Substitutions in a minibinder against a LysR family transcriptional regulator

The target is a LysR family transcriptional regulator from Pseudomonadota.

Target sequence: MDASAPLTAVVAFVHVAEHASFTRAADALGVSTSALSQSVRALEARMGVRLLQRTTRRVGLTEHGARFLLRVRGGLDQIDQAFAELDSARSVPA

Starting binder sequence: SDDDDEEILLYMAFLLYMLTRIFRKVAKFRRKKIRRKLLKAIAKILKKALKKLKKMLKKYPKGSKAARRIRKQYRQIKRLYNKVMKALG

Computed backbone of the complex, before any changes:
Amino acid sequence: MDASAPLTAVVAFVHVAEHASFTRAADALGVSTSALSQSVRALEARMGVRLLQRTTRRVGLTEHGARFLLRVRGGLDQIDQAFAELDSARSVPA
Amino acid sequence: SDDDDEEILLYMAFLLYMLTRIFRKVAKFRRKKIRRKLLKAIAKILKKALKKLKKMLKKYPKGSKAARRIRKQYRQIKRLYNKVMKALG
Repeated sequence: MDASAPLTAVVAFVHVAEHASFTRAADALGVSTSALSQSVRALEARMGVRLLQRTTRRVGLTEHGARFLLRVRGGLDQIDQAFAELDSARSVPA
Repeated sequence: SDDDDEEILLYMAFLLYMLTRIFRKVAKFRRKKIRRKLLKAIAKILKKALKKLKKMLKKYPKGSKAARRIRKQYRQIKRLYNKVMKALG
């Protein structure tokens, strides 16, 4: 179907993790809470691991979730650095 | 249907998040020709997203929850689009 579906779920997860709230994350993204929750659940199911703890009144990270968030943030930083490196390479005379 | 539209809104949220990050880096490129080419590409993607959201909005009653969500994304994407166009000069 949509090749970007896993990536949209990753961004959904990042927002839920950063807000510690499905409601606040859904509001920030302009989507329904049910759609956001379903997207994260689909990601967890696809990967076979839980990323979020939804025990009662709190949304928190599992150990897998914390490591995954760190890796995703690191990957985004690497993309940022790639753009910076490309810009520097073109500015240096041959 | 409504489920398909929710998937589109999730994709639009992802698109906005990623293009905002890319814009922040590209806007500061010192090489003007490359910077302008990339900014134009970003603007084209954002313009397509705005057109899609405007079409989707017509499907829903004014004041519905779906219409409010679509308008929120439209405003967010429009804001980035305006910043990109300003950076293009």

All the structures and binding effects described here come from computer prediction, not from laboratory measurement.

The first candidate, Y17A/R31Q, is predicted to be a weaker binder than the starting design. In the binder's first helix, Y17 lays its ring against the target's V11, H15 and L76, while R31, in the following loop, rests on the target's R90 despite their like charges. Glutamine removes that repulsion, but alanine gives up a large packing surface. The lost ring is a plausible cause, although the substitutions are not separated and the candidate has no reliable bound model. The starting sequence remains the working design, on which each candidate is built.

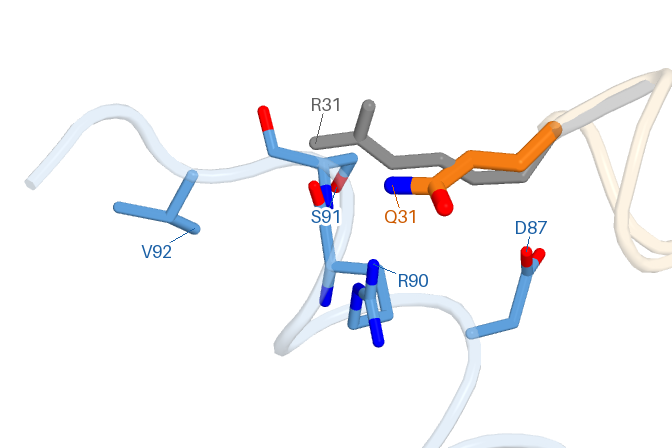
R31Q, laid onto the earlier design's pose near target D87 and R90, with the old side chain in gray, the new one in orange and target residues in blue. These views use one predicted model apiece and draw its polar contacts as dashes; a bond that most other predictions lack is treated as absent in the text.

In terms of predicted binding, M18L makes the binder inferior to the working design. M18, in the first helix, packs against the target's L76. Leucine is also hydrophobic, but it is shorter and branched, and may not reach the same surface as flexible methionine. Its placement is uncertain, and methionine stays.

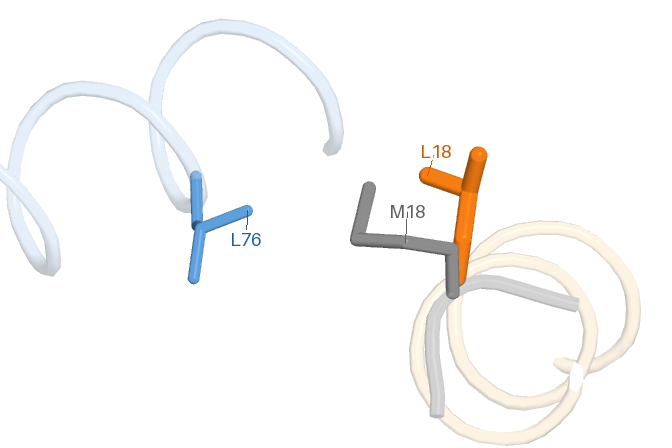
M18L beside target L76.

L10P/R69H appears to compromise binding in the prediction. The binder's L10 touches target V31 and A35 from the first helix, and its R69 lies along target G30, V31 and S32 from the third. Proline lacks the backbone NH that a helix needs for hydrogen bonding, so it is a natural suspect. Histidine could contribute too, and with no dependable model of the complex, the pair is set aside unresolved.

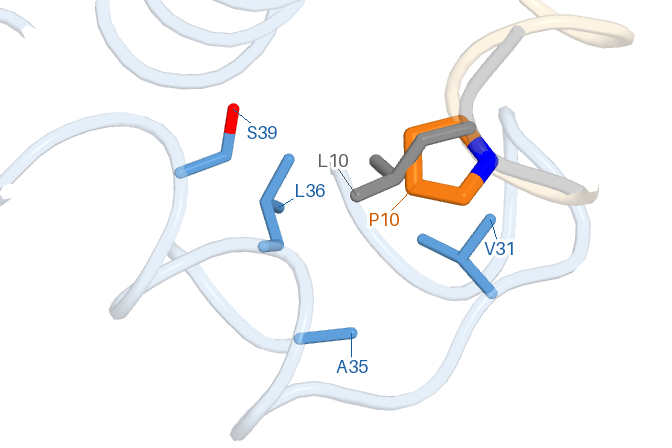
L10P, laid onto the earlier design's pose, with target V31, A35, L36 and S39.

The A27V variant is expected to bind about as well as the working design. This position in the binder's first helix makes no steady contact with the target as either alanine or valine, which probably explains why the extra bulk matters little. It is not carried forward.

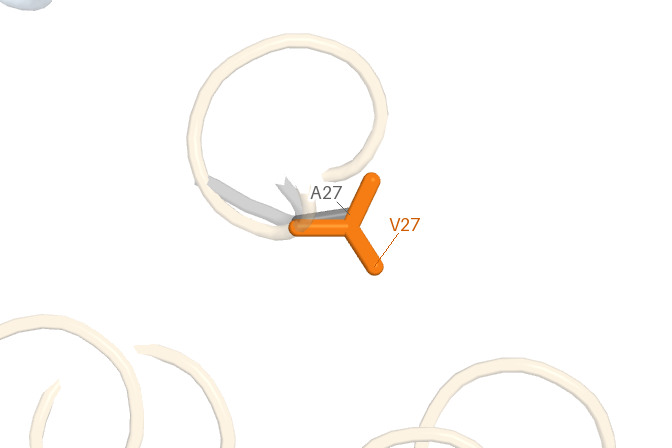
A27V, with no target residue near enough to be drawn.

For binding the target, R21I/R31K is modelled as inferior to the working design. R21, in the binder's first helix, packs on target L76 and forms salt bridges with D77 and D80. Isoleucine keeps hydrophobic character but cannot pair with acids, whereas lysine at binder position 31 preserves the charge. Losing the salt bridges is the likelier explanation, though neither substitution is isolated and the new contacts are unclear. Both arginines stay.

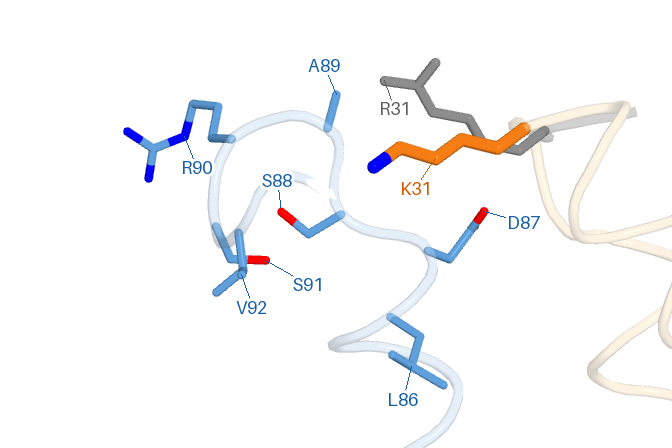
R31K near target L86, D87 and R90.

According to the prediction, Q76M boosts binding. In the binder's third helix, Q76 donates a hydrogen bond to the backbone of target A28. Methionine gives this up and only grazes target A28, L29 and G30. Elsewhere, binder R31 stops packing on target R90, and binder K72 on target A28. A nonpolar side chain may suit the surface around the target's L29, but such light contacts do not really explain the gain. Q76M enters the working design.

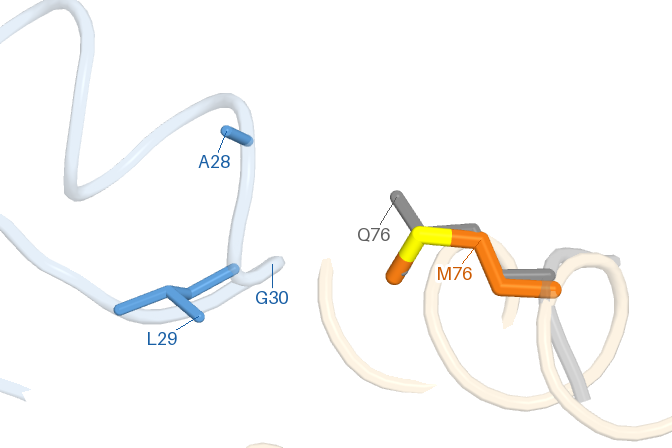
Q76M with target A28, L29 and G30.

The F29Y variant is predicted to be a far weaker binder than the working design. The binder's F29, in the loop after the first helix, packs on target F83, L86 and D87. Tyrosine adds only a hydroxyl, which needs room and a hydrogen-bonding partner and may lack them in this sequence. No trustworthy pose is available to check that idea, and the candidate is dropped.

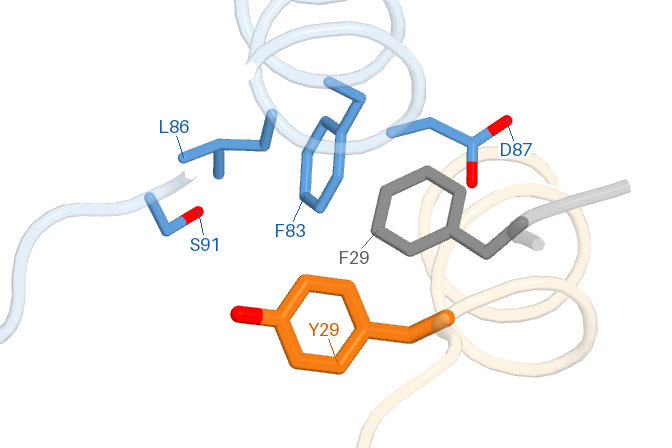
F29Y with target F83, L86 and D87.

In computed binding, F14Y/K25L falls below the working design. Both positions lie in the binder's first helix, with F14 against target L7, T8 and V11, and K25 against target D80 and F83. Tyrosine brings a polar group to a largely nonpolar patch, and leucine puts a purely nonpolar one beside an acid. Either could be costly, and the uncertain model cannot tell them apart. Neither is kept.

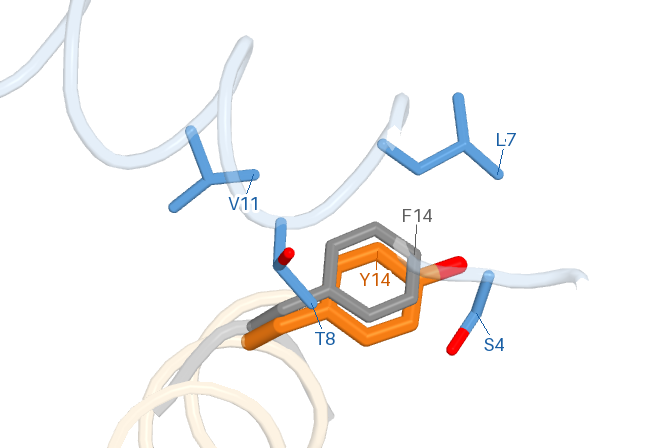
F14Y with target S4, L7, T8 and V11.

A13P/Q73R appears, by prediction, to compromise binding severely. The binder's A13 fits against target L29, and its Q73, in the third helix, hydrogen bonds to the backbone of that same leucine while touching target G30. Proline may distort the first helix, and the longer arginine may miss the backbone bond. The candidate has no well-defined placement, so these remain guesses, and the working design is unchanged.

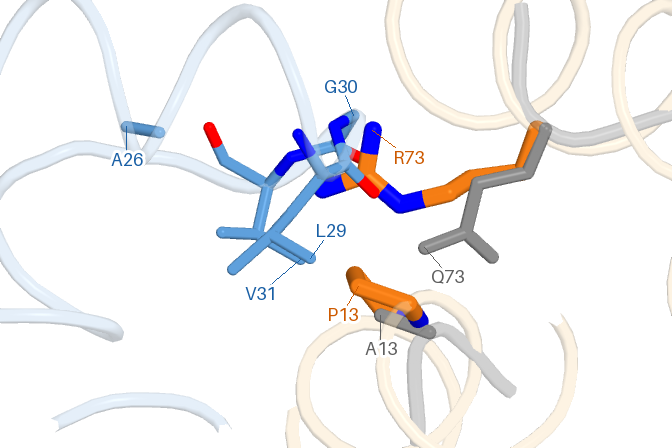
A13P and Q73R, laid onto the earlier design's pose, near target L29, G30 and V31.

The L9W variant is expected to bind far more weakly than the working design. L9, in the binder's first helix, just brushes target G30 and V31. A light contact does not guarantee spare room, and tryptophan may crowd this target loop or the binder's own helices. Where the ring would sit is unknown, and leucine is retained.

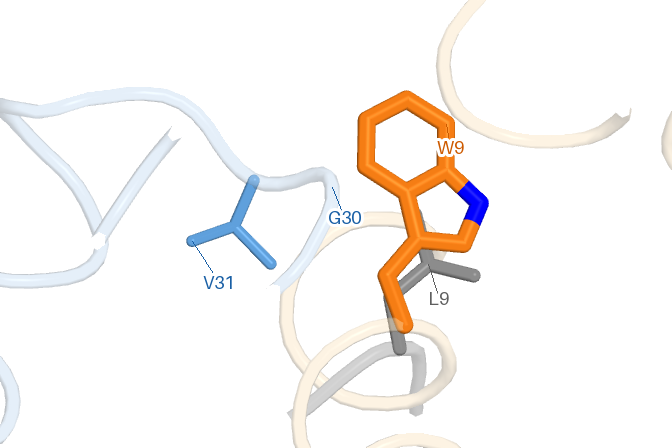
L9W beside target G30 and V31.

As modelled, R31M leaves the binder inferior to the working design. The binder's R31 now makes a backbone hydrogen bond to target D87, which a side-chain change need not break. Arginine may help to position the loop or favor the nearby acid, but the contacts offer no clear explanation and the variant's pose is unreliable. R31 stays.

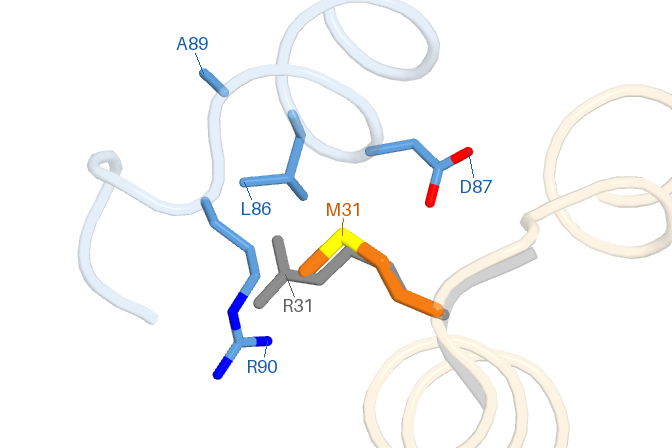
R31M near target L86, D87 and R90.

The prediction indicates that R69V greatly compromises binding. The binder's R69 stretches along the target loop of G30, V31 and S32. Valine is much shorter and branches at its beta carbon, a shape that helices accommodate poorly. It may fail to reach the loop or may unsettle the third helix, though no firm model shows which. It is not adopted.

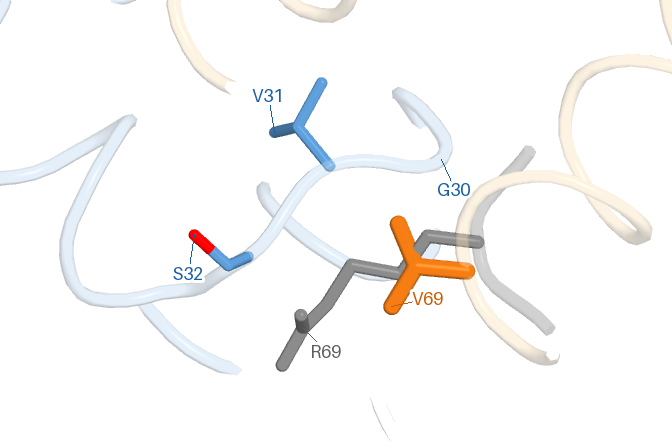
R69V with target G30, V31 and S32.

The R21E variant is computed to be a far weaker binder than the working design. It replaces the binder's salt-bridging arginine with a negative charge facing target D77 and D80. Although the variant cannot be placed reliably, turning attraction into repulsion is a persuasive explanation, and it agrees with the result for R21I/R31K. Arginine is kept.

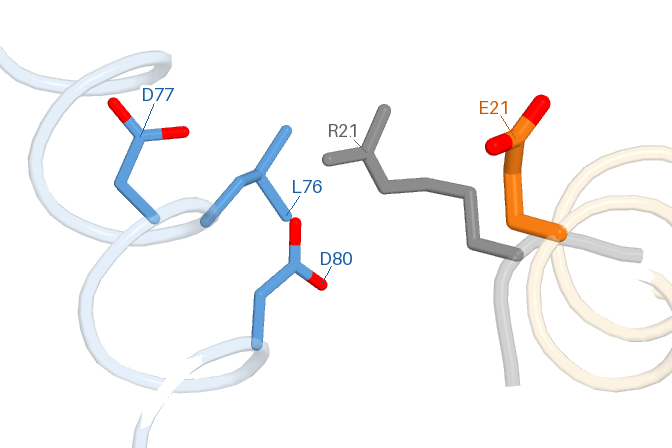
R21E with target L76, D77 and D80.

In terms of expected binding, F29I/R30K is inferior to the working design. Isoleucine removes the binder's aromatic ring from target F83, L86 and D87. The neighboring binder residue, R30, reaches D87 through a backbone hydrogen bond, which lysine could in principle retain. This points toward the ring, but the pair is not separated and its bound arrangement is uncertain. Neither substitution goes forward.

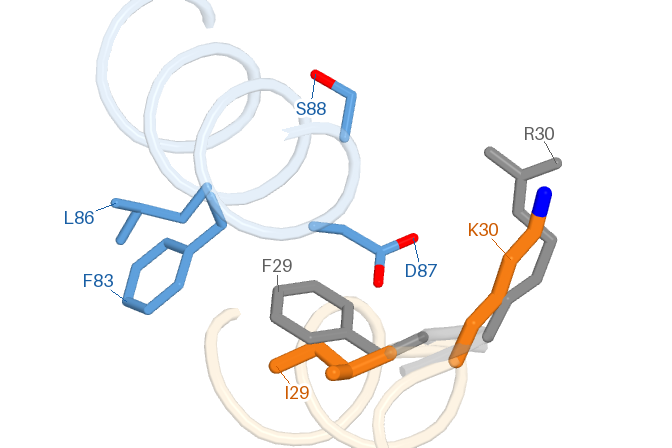
F29I and R30K with target F83, L86 and D87.

K25Q/F29Y is predicted to boost binding greatly. The binder's Q25 packs on target D80 and F83, as lysine did. Its Y29 still packs on F83 and D87, no longer packs on L86, and gains a hydrogen bond to the backbone of F83. Binder V26 loses its contact with F83. Since F29Y alone was predicted to be far worse in the same working design, K25Q evidently changes how the tyrosine is tolerated, perhaps by letting it settle where it can make that bond. K25Q is not tried alone, so its independent effect is unknown. Both substitutions join the working design.

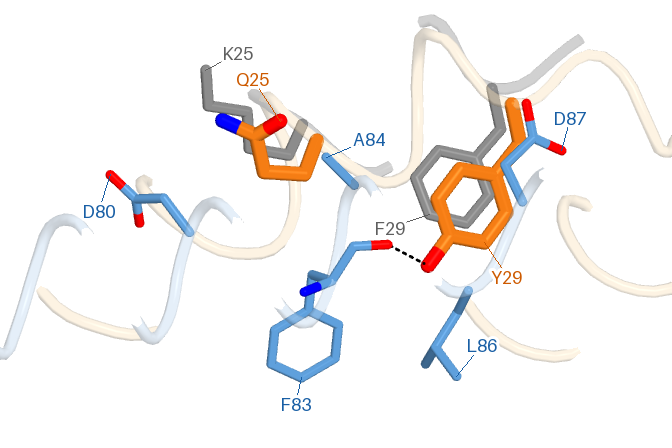
K25Q and F29Y with target D80, F83, A84 and D87.

The R21H variant is modelled as a far weaker binder than the working design. Histidine is shorter than arginine and mostly uncharged at neutral pH, so it probably cannot maintain the salt bridges to target D77 and D80. Like the other replacements at this binder position, it yields no dependable pose, and R21 remains.

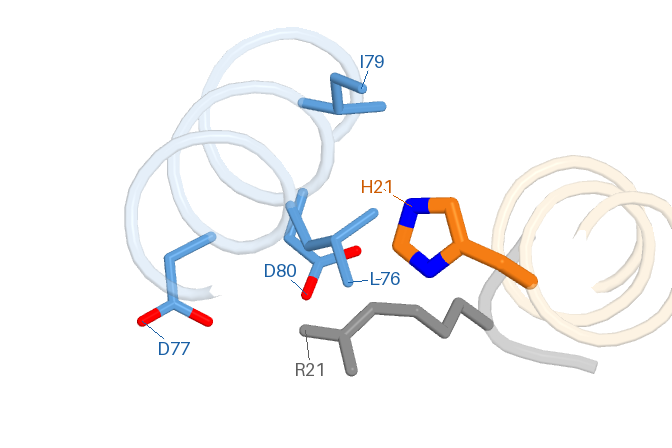
R21H with target L76, D77 and D80.

For predicted binding, R69L makes the binder superior to the working design. Leucine keeps arginine's packing on target V31 and S32, though not on G30. Nearby, binder K72 gains packing on target D27, binder Q73 a hydrogen bond to the backbone of target G30, and binder M76 packing on target L29, while binder L10 loses contact with target L36. The third helix may be seating more closely. Leucine reaches farther than valine and suits helices better, which could explain their opposite outcomes, although they were tried in different working designs. R69L is carried forward.

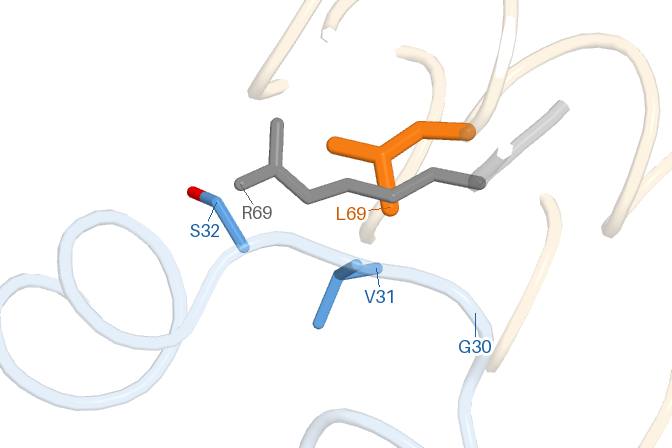
R69L with target G30, V31 and S32.

The best design overall carries K25Q/F29Y/R69L/Q76M. It is predicted to bind far better than the starting design, with a confidently modelled interface.

Final binder sequence: SDDDDEEILLYMAFLLYMLTRIFRQVAKYRRKKIRRKLLKAIAKILKKALKKLKKMLKKYPKGSKAARLIRKQYRMIKRLYNKVMKALG

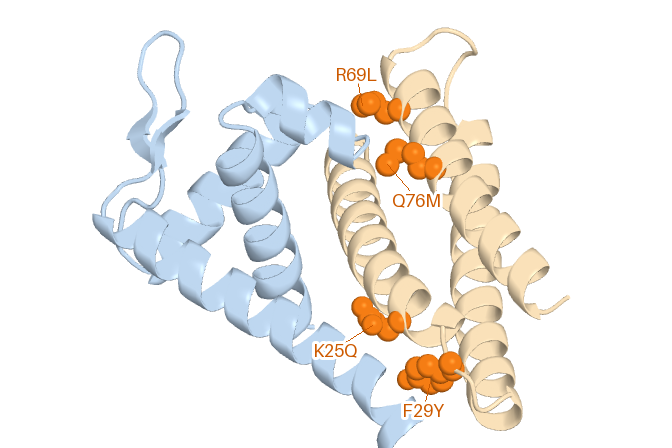
The whole final complex, with the target in pale blue, the binder in pale orange and the side chains that differ from the start as orange spheres.

Against this target, the predictions favor a first helix that presents hydrophobic and aromatic side chains. Binder L10 covers target V31 and A35, A13 fits against target L29, F14 and Y17 share target V11, M18 meets target L76, and I22 meets target F83. The clearest preference is for arginine at binder position 21, facing the target's D77 and D80. Near the target's F83, the favored arrangement is binder Q25 together with Y29, followed by R30 and R31 making backbone hydrogen bonds to target D87.

Along the target's stretch from D27 to S32, the predictions favor leucine at binder position 69 and methionine at 76. Between them, binder K72 forms a salt bridge with D27 and binder Q73 bonds to the target's backbone, while binder E6 hydrogen bonds to S32 from the first helix. The predictions disfavor an acid or histidine at binder position 21, tryptophan at 9, leucine at 18, methionine at 31, valine at 69, and tyrosine at 29 while lysine remains at 25. Prolines in the first helix also look best avoided, though they appear only alongside other substitutions.